# A minibinder for the pyroglutamyl-peptidase 1-like protein of Atheta coriaria

An isoleucine on a loop of the target sits at the centre of this site, with the binder's second helix gathered around it. The target is a pyroglutamyl-peptidase 1-like protein from Atheta coriaria, possibly a single domain of it, and the binder has 76 residues.

Target sequence: MLEKTILVTGFGPFRDHDINASWQAVQLLDASDFAGYKLVKHEVPVTYDYIDKNIARLWEEHKPIFVLHVGLAEGVNVVRLESLARRKFYQKADASGALHPTEEVCPADKGPLVHIPQIDVGRIVGELDSDQLRFIESTEAGLYLCEYIFYTSMNIDNSRILFTHVPNVDEPYSVEELARGLTMIIHSALQQLEENENNNDK

Starting binder: MAKLTPEEMIEKLKKKLVDEGLISEKSVDVLIKRVYKNTGSGASDKAIDQLPYFFDKVDPKAAEIVEEYVEEYKAQ

Folding the sequences together gives this model.
């Protein structure tokens, strides 16, 4: 039976991070929480070159019905959902020490300055935010590899994708709490996608 | 010069933002639909009053264009 695929990515090691919290949380996602779906987990190196060469292929190979990119936001203590990504201003060297040659994800004739996901981020935050696990919406993904991959995927398909920034493990949430947060985000997003599919034929 | 309806103003704003390459048509449609949901209306004076709040963080040039279009609409 062909199953509907959920593609979830986290980032690999970067700077002084031996283990990236985003990848730790993604690895802990349990396929049994997504009955009827195939869960594909993918670690992304923190490099422009990897993203340029591989993200479109992941979309084509897996044909996911939903994509969640997960990254680490140092210095924050909440789970953050990003509501837009910019094409340009990528001025920082990646984990390999490389600068982006144009500072842009693509040329101006291949994508707009800003992409916004069609999934309603504000609705997810409103549903999930609580004293036990805090969620916020953000428009500042940081103009680095997290924003870069988010733009890259939205430039392919902005209708079935989100980006989540997580805090570092135990600052304040355990990796298990972070993984539960990711599970809750995915369930909320899938509910919106099912609603949209039911309305498209009417 | 004839006054713009709310629908005409929003369509001119949308075309301007897309033509400038600032935001895709699909992405601007997301923001417009959110404005309509928030006001409980379609294109209306209430919707136009809310446009700056939804475009404020998109991009400084986009925010400036929205503010200019809203000001011109209100002054007609």
């Amino acid at each position: 039976m062909l199953e509907k695929t959920i593609l979830v990515t986290g980032f690999g090691p970067f700077r002084d991070h031996d283990i990236n919290a985003s990848w730790q949380a993604v690895q802990l996602l349990d396929a049994s929480d997504f009955a009827g779906y195939k869960l594909v987990k993918h670690e992304v190196p923190v490099t422009y070159d990897y993203i340029d060469k591989n993200i479109a292929r992941l979309w084509e190979e897996h044909k996911p019905i939903f994509v969640l990119h997960v990254g680490l936001a140092e210095g924050v203590n909440v789970v953050r959902l990003e509501s837009l990504a910019r094409r340009k201003f990528y001025q920082k060297a990646d984990a390999s020490g490389a600068l982006h040659p144009t500072e842009e994800v693509c040329p101006a004739d291949k994508g707009p300055l800003v992409h916004i996901p069609q999934i309603d981020v504000g609705r997810i935050v409103g549903e999930l935010d609580s004293d036990q696990l805090r969620f916020i919406e953000s428009t500042e993904a940081g103009l680095y590899l997290c924003e870069y991959i988010f733009y890259t995927s939205m430039n392919i398909d902005n209708s079935r994708i989100l980006f989540t920034h997580v805090p570092n493990v135990d600052e304040p949430y355990s990796v298990e709490e972070l993984a539960r947060g990711l599970t809750m985000i995915i369930h909320s997003a899938l509910q919106q996608l099912e609603e949209n599919e039911n309305n498209n034929d009417k | 010069m004839a006054k713009l309806t709310p629908e005409e103003m929003i369509e001119k704003l949308k075309k301007k933002l897309v033509d400038e390459g600032l935001i895709s048509e699909k992405s601007v449609d997301v923001l417009i639909k959110r404005v309509y949901k928030n006001t409980g209306s379609g294109a209306s004076d209430k919707a136009i009053d809310q446009l700056p709040y939804f475009f404020d963080k998109v991009d400084p040039k986009a925010a400036e264009i929205v503010e200019e279009y809203v000001e011109e609409y209100k002054a007609q």

That isoleucine is the target's Ile116, and the binder's Ser27, Val30 and Leu31 rest against it. Next door, binder Gly21 and Leu22 hydrogen-bond, backbone to backbone, with target Leu113 and Val114. Binder Lys37 forms a salt bridge with target Asp120, and the binder loop from Lys57 to Asp59 meets target Arg86, Thr139 and Leu113.

Every structure and outcome here is computed, and none is measured in an experiment. Each round makes one mutation in the baseline, the best design so far, and is compared with it.

## Helix 4 and the charged side of helix 2

Round 1 puts lysine in place of the binder's Glu71, and the design ranks better. Neither side chain keeps a contact with the target from this spot on helix 4, so any benefit of reversing the charge is presumably indirect. Lys71 joins the baseline.

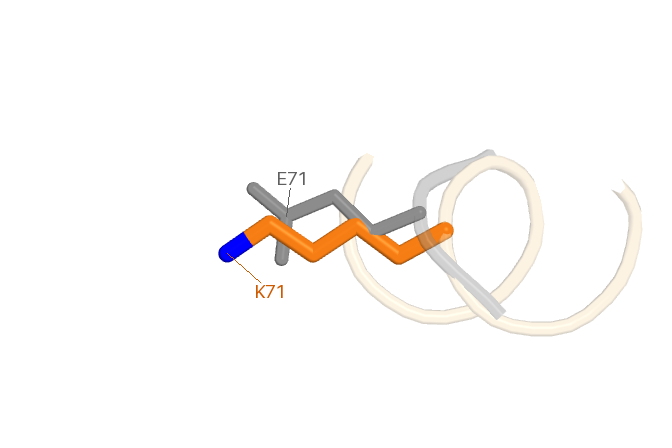
Lysine in place of Glu71, with the old side chain gray and the new one orange; target residues, blue in the close-ups, are too distant to appear here. Dashes in these pictures mark polar contacts in a single prediction; the discussion ignores those that don't recur across predictions.

In round 2, glutamate in place of Arg34 ranks far worse. The arginine, on helix 2, forms a salt bridge with the target's Glu137, and the mutant has no reliable docked position. Setting one acid opposite another probably turns attraction into repulsion.

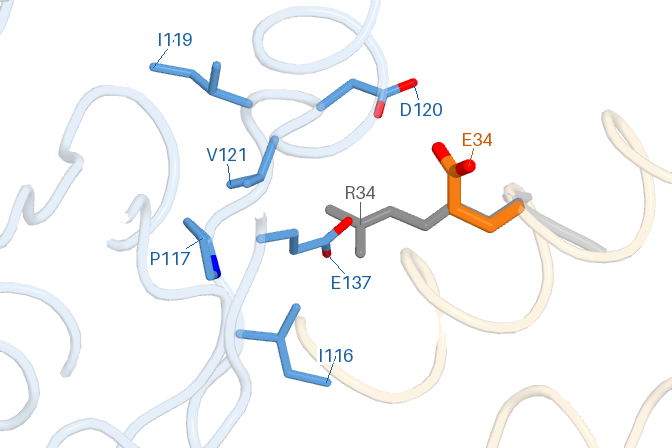
Glutamate in place of Arg34, overlaid on the baseline pose near target Ile116, Asp120 and Glu137.

Round 3 tries leucine in place of Arg34 and also ranks far worse, again without a dependable model of the complex. Leucine is neutral, so repulsion cannot explain both results. The likelier common cause is loss of the salt bridge to the target's Glu137.

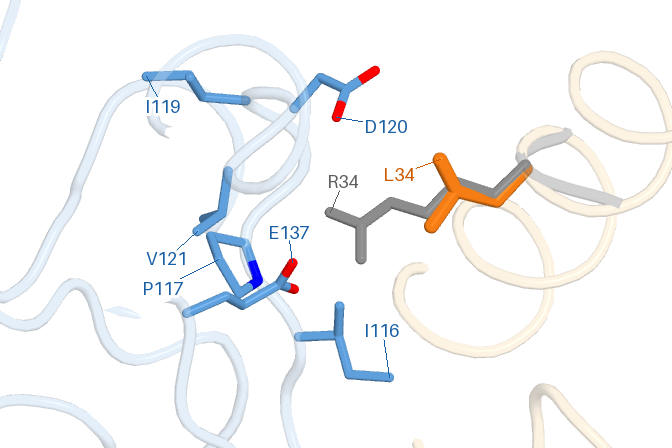
Leucine in place of Arg34, overlaid on the baseline pose near target Ile116, Asp120 and Glu137.

## The loops and the ends of the helices

With leucine in place of Gly21, round 4 ranks far worse. The glycine's backbone bonds to that of target Leu113, while the mutant's placement is uncertain. Leucine could make the same bond in principle, but this loop may need a backbone shape that only glycine adopts easily.

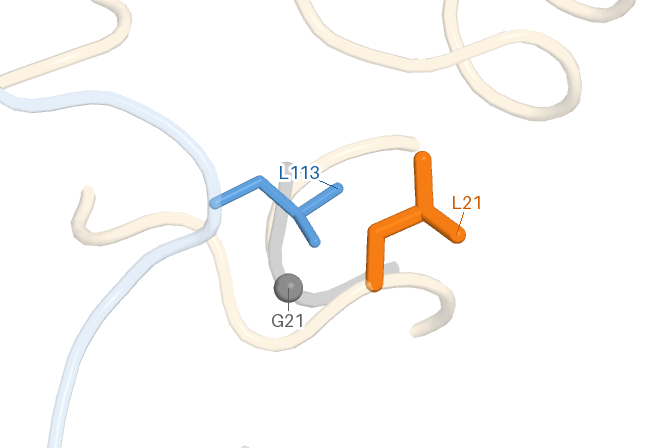
Leucine in place of Gly21, beside target Leu113.

Phenylalanine in place of Ser24 ranks far worse in round 5. The serine only grazes the target's Pro112, Val114 and His115, and the mutant finds no convincing pose. A light contact evidently does not guarantee room for an aromatic ring.

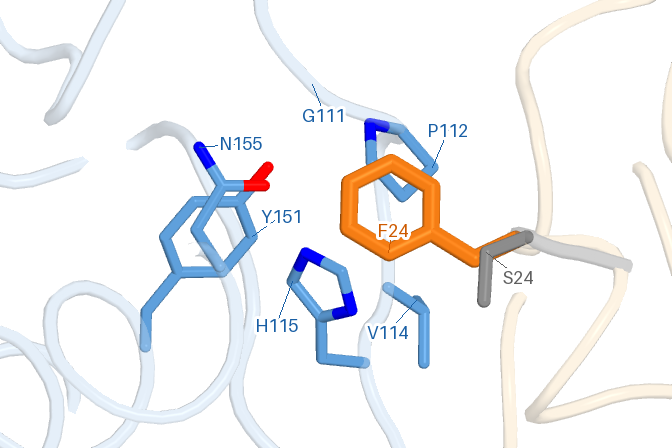
Phenylalanine in place of Ser24, overlaid on the baseline pose near target Pro112, Val114 and His115.

Round 6 brings leucine in place of Lys74, near the end of helix 4, and the ranking is far worse. Neither residue is in steady touch with the target, so the contacts leave this drop unexplained.

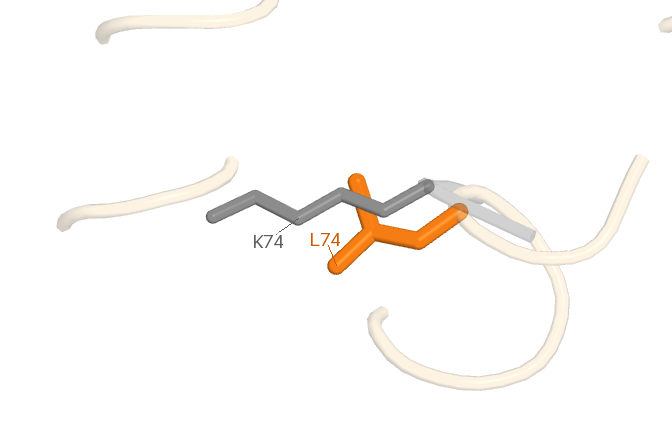
Leucine in place of Lys74, with no target residue near enough to draw.

Arginine in place of Lys57, in round 7, ranks far worse. The lysine lies against target Thr139, and its backbone hydrogen-bonds to target Arg86. With arginine, the binder can no longer be placed with confidence. The positive charge is preserved, which suggests that the broader tip of the side chain is the difficulty.

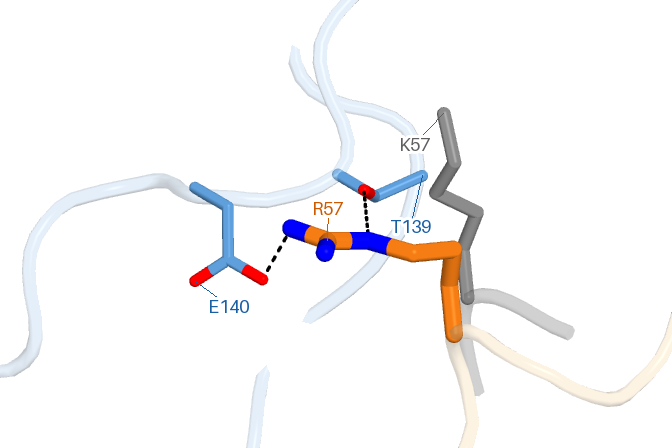
Arginine in place of Lys57, near target Thr139 and Glu140.

Round 8 tests phenylalanine in place of Ser27 on helix 2, and the result ranks far worse. The serine nestles against the target's His115 and Ile116 and hydrogen-bonds to the backbone of Ile116. Phenylalanine has no hydroxyl for that bond and needs much more space, either of which could explain why the predicted complex becomes unreliable.

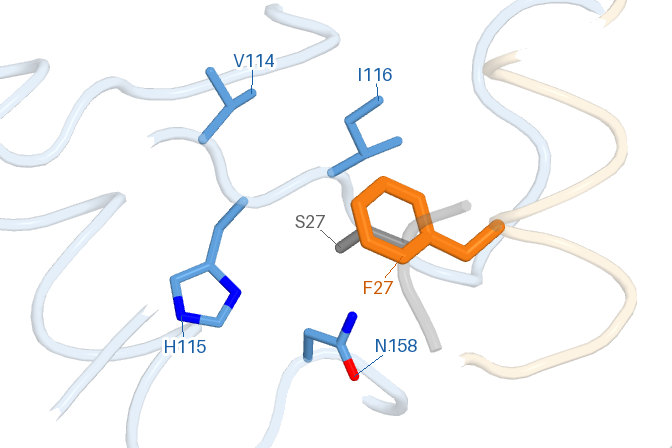
Phenylalanine in place of Ser27, among target Val114, His115, Ile116 and Asn158.

In round 9, methionine in place of Ser24 ranks far worse. The serine's light touch on target Pro112, Val114 and His115 gives way to an uncertain pose. Since a flexible chain fares like the rigid ring, this loop position probably needs something small or polar.

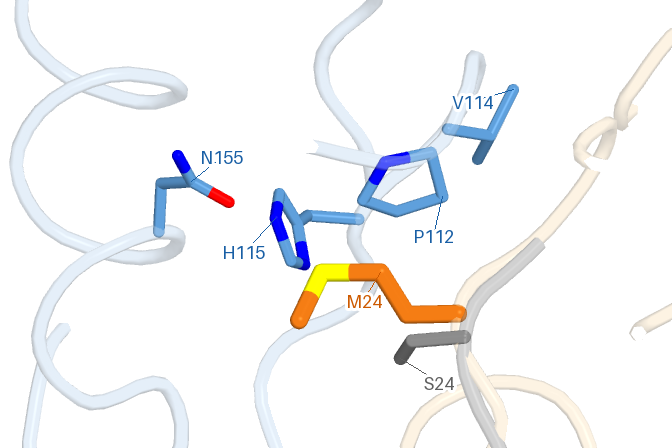
Methionine in place of Ser24, overlaid on the baseline pose near target Pro112, Val114 and His115.

## Helices 4 and 2 around the central loop

Round 10, with leucine in place of Ala63, ranks better. This helix 4 position makes no lasting target contact before or after. The larger side chain might steady the binder's own fold, though the contacts offer no evidence for that. Leu63 is carried forward alongside Lys71.

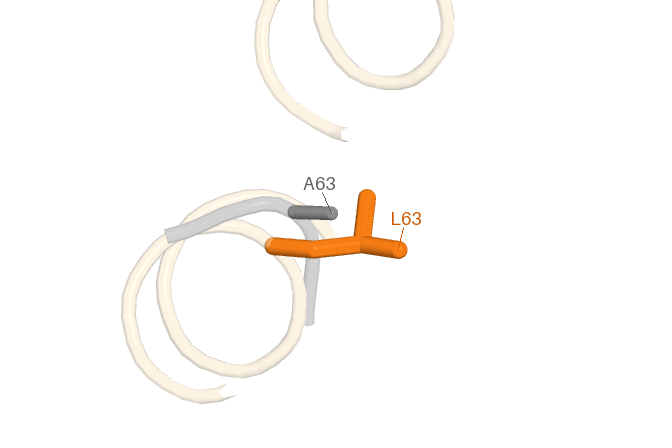
Leucine in place of Ala63, with no target residue within drawing range.

Methionine in place of Ala62 ranks better in round 11. Alanine has no steady contact, whereas the longer methionine reaches the target's Val114, a natural partner for a hydrophobic side chain. The neighbouring binder loop also changes partners. Its Val58 gains packing against target Leu84 and takes over the backbone hydrogen bond to target Arg86 from Lys57, while its Asp59 leaves target Leu113. The gain may come from the new contact, the loop's adjustment or both. Met62 enters the baseline.

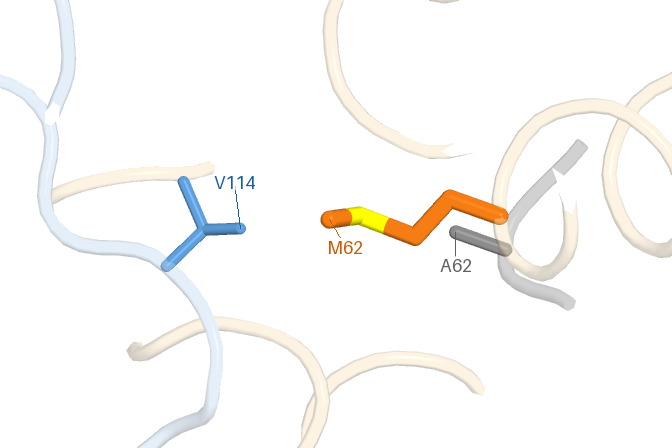
Methionine in place of Ala62, beside target Val114.

Round 12 puts leucine in place of Val30 and ranks far worse. Valine fits against the target's Ile116 and Gln118, but the leucine variant has no trustworthy pose. Both residues are hydrophobic, so leucine's extra length and different branching probably upset a close fit.

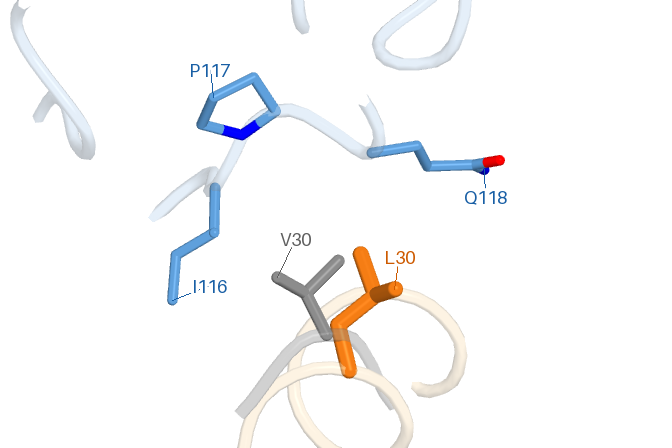
Leucine in place of Val30, near target Ile116, Pro117 and Gln118.

Lysine in place of Glu67 leaves the ranking about the same in round 13, and the baseline keeps its glutamate. Neither residue holds a target contact. This is the same charge reversal as at position 71, so extra positive charge on helix 4 does not appear to help everywhere.

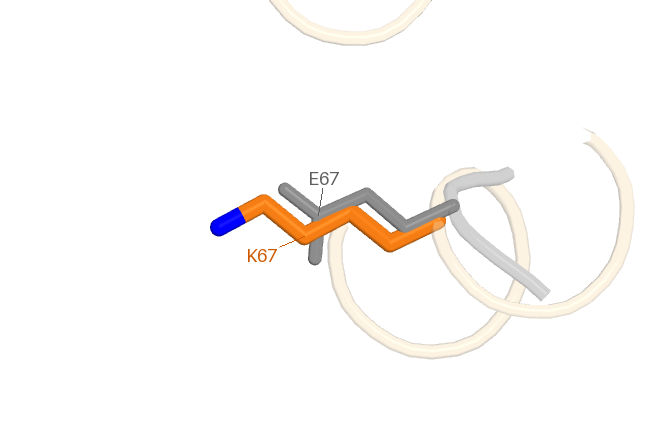
Lysine in place of Glu67, with no target residue close enough to show.

## The binder loops and the start of helix 2

In round 14, glutamine in place of Ile23 ranks far worse. The isoleucine only brushes target Pro112, Val114 and Ile116, yet without it the docking is uncertain. Its hydrophobic side chain may support the loop that presents the binder's Gly21 and Leu22, a job for which a polar amide is poorly suited.

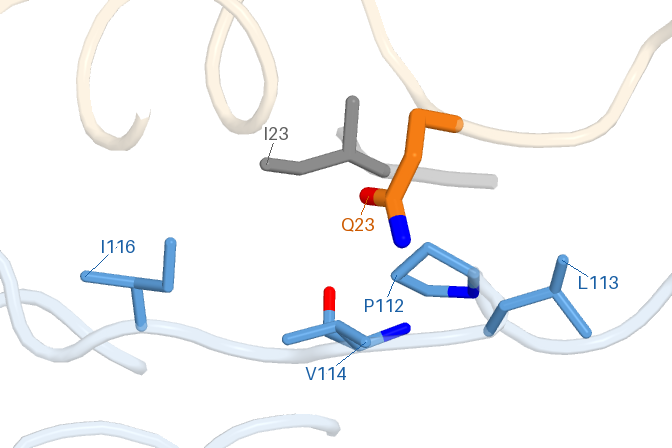
Glutamine in place of Ile23, near target Pro112, Leu113, Val114 and Ile116.

Round 15 has phenylalanine in place of Lys57, and it ranks worse. In this baseline the lysine simply rests on target Thr139. The ring keeps that contact and adds target Leu84, so a wider footprint does not ensure a better design. Taken with the arginine result, this suggests that a slender side chain suits the position.

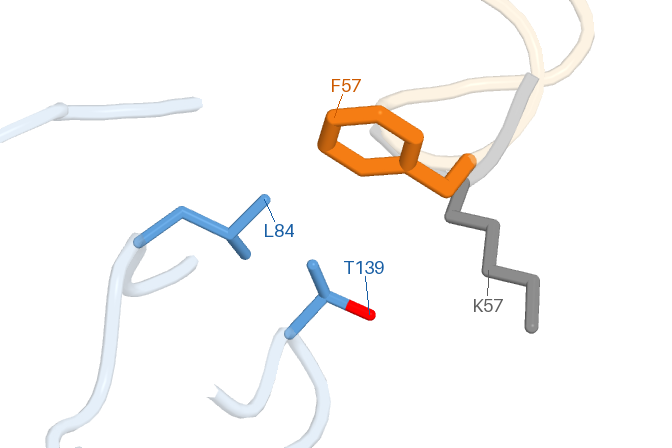
Phenylalanine in place of Lys57, beside target Leu84 and Thr139.

Leucine in place of Gly21 returns in round 16, now on the baseline carrying Met62 and Leu63, and again ranks far worse. Glycine still bonds to the backbone of target Leu113, and the mutant again lacks a credible pose. The changes in helix 4 do not seem to relax this loop's preference.

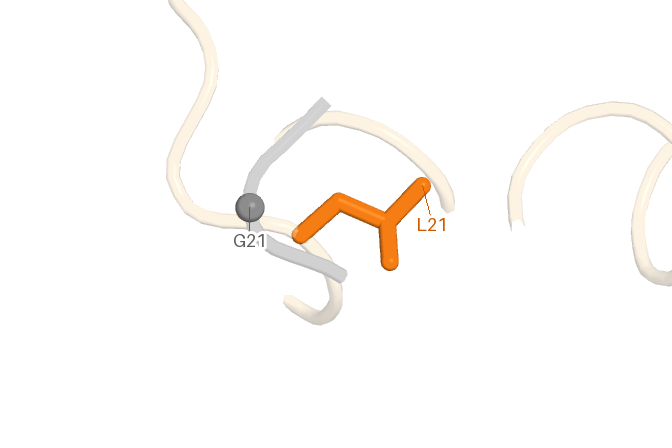
Leucine in place of Gly21, with no target residue near enough to appear.

Round 17 repeats phenylalanine in place of Ser27, which once more ranks far worse. Besides its contacts with target His115 and Ile116, the serine now hydrogen-bonds to target Asn158. The ring cannot replace those polar interactions, which may be why the mutant's position remains in doubt.

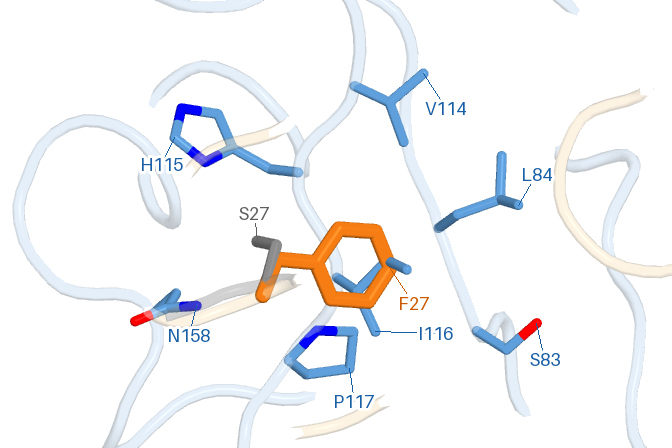
Phenylalanine in place of Ser27, overlaid on the baseline pose near target His115, Ile116 and Asn158.

## The whole interface

The best design is the one from round 11, with methionine in place of Ala62, leucine in place of Ala63 and lysine in place of Glu71. It ranks far better than the starting binder, and its interface is predicted with confidence.

Final binder: MAKLTPEEMIEKLKKKLVDEGLISEKSVDVLIKRVYKNTGSGASDKAIDQLPYFFDKVDPKMLEIVEEYVKEYKAQ

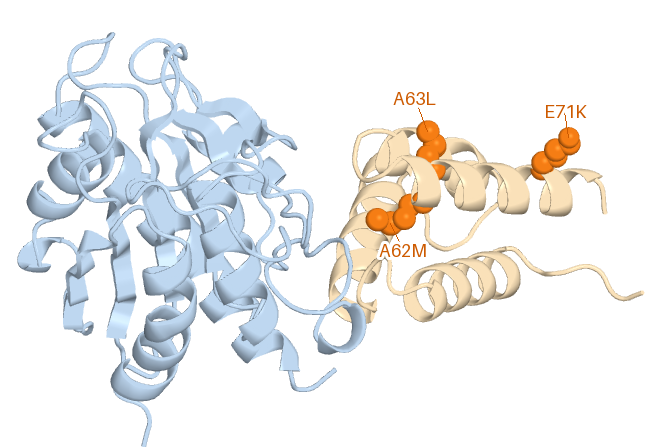
The final complex, with the target pale blue, the binder pale orange and the mutated side chains as orange spheres.

The predictions favor a binder that closely follows the target's loop from Leu113 to Gln118. On the binder, that means glycine at 21 for backbone pairing, hydrophobic isoleucine at 23, small serines at 24 and 27, and compact valine at 30. They also favor arginine at 34 opposite target Glu137, lysine at 57 against target Thr139, and methionine at 62 reaching target Val114. The binder's Leu22, Leu31, Lys37 and Val58 also carry the modelled interface, though no round tests them.

The mutations to avoid, by these predictions, are added bulk at binder positions 21, 24, 27, 30 and 57, a polar amide at 23, and loss of the positive charge at 34. Away from the target, the models prefer Leu63, Lys71 and Lys74, for reasons the contacts do not reveal.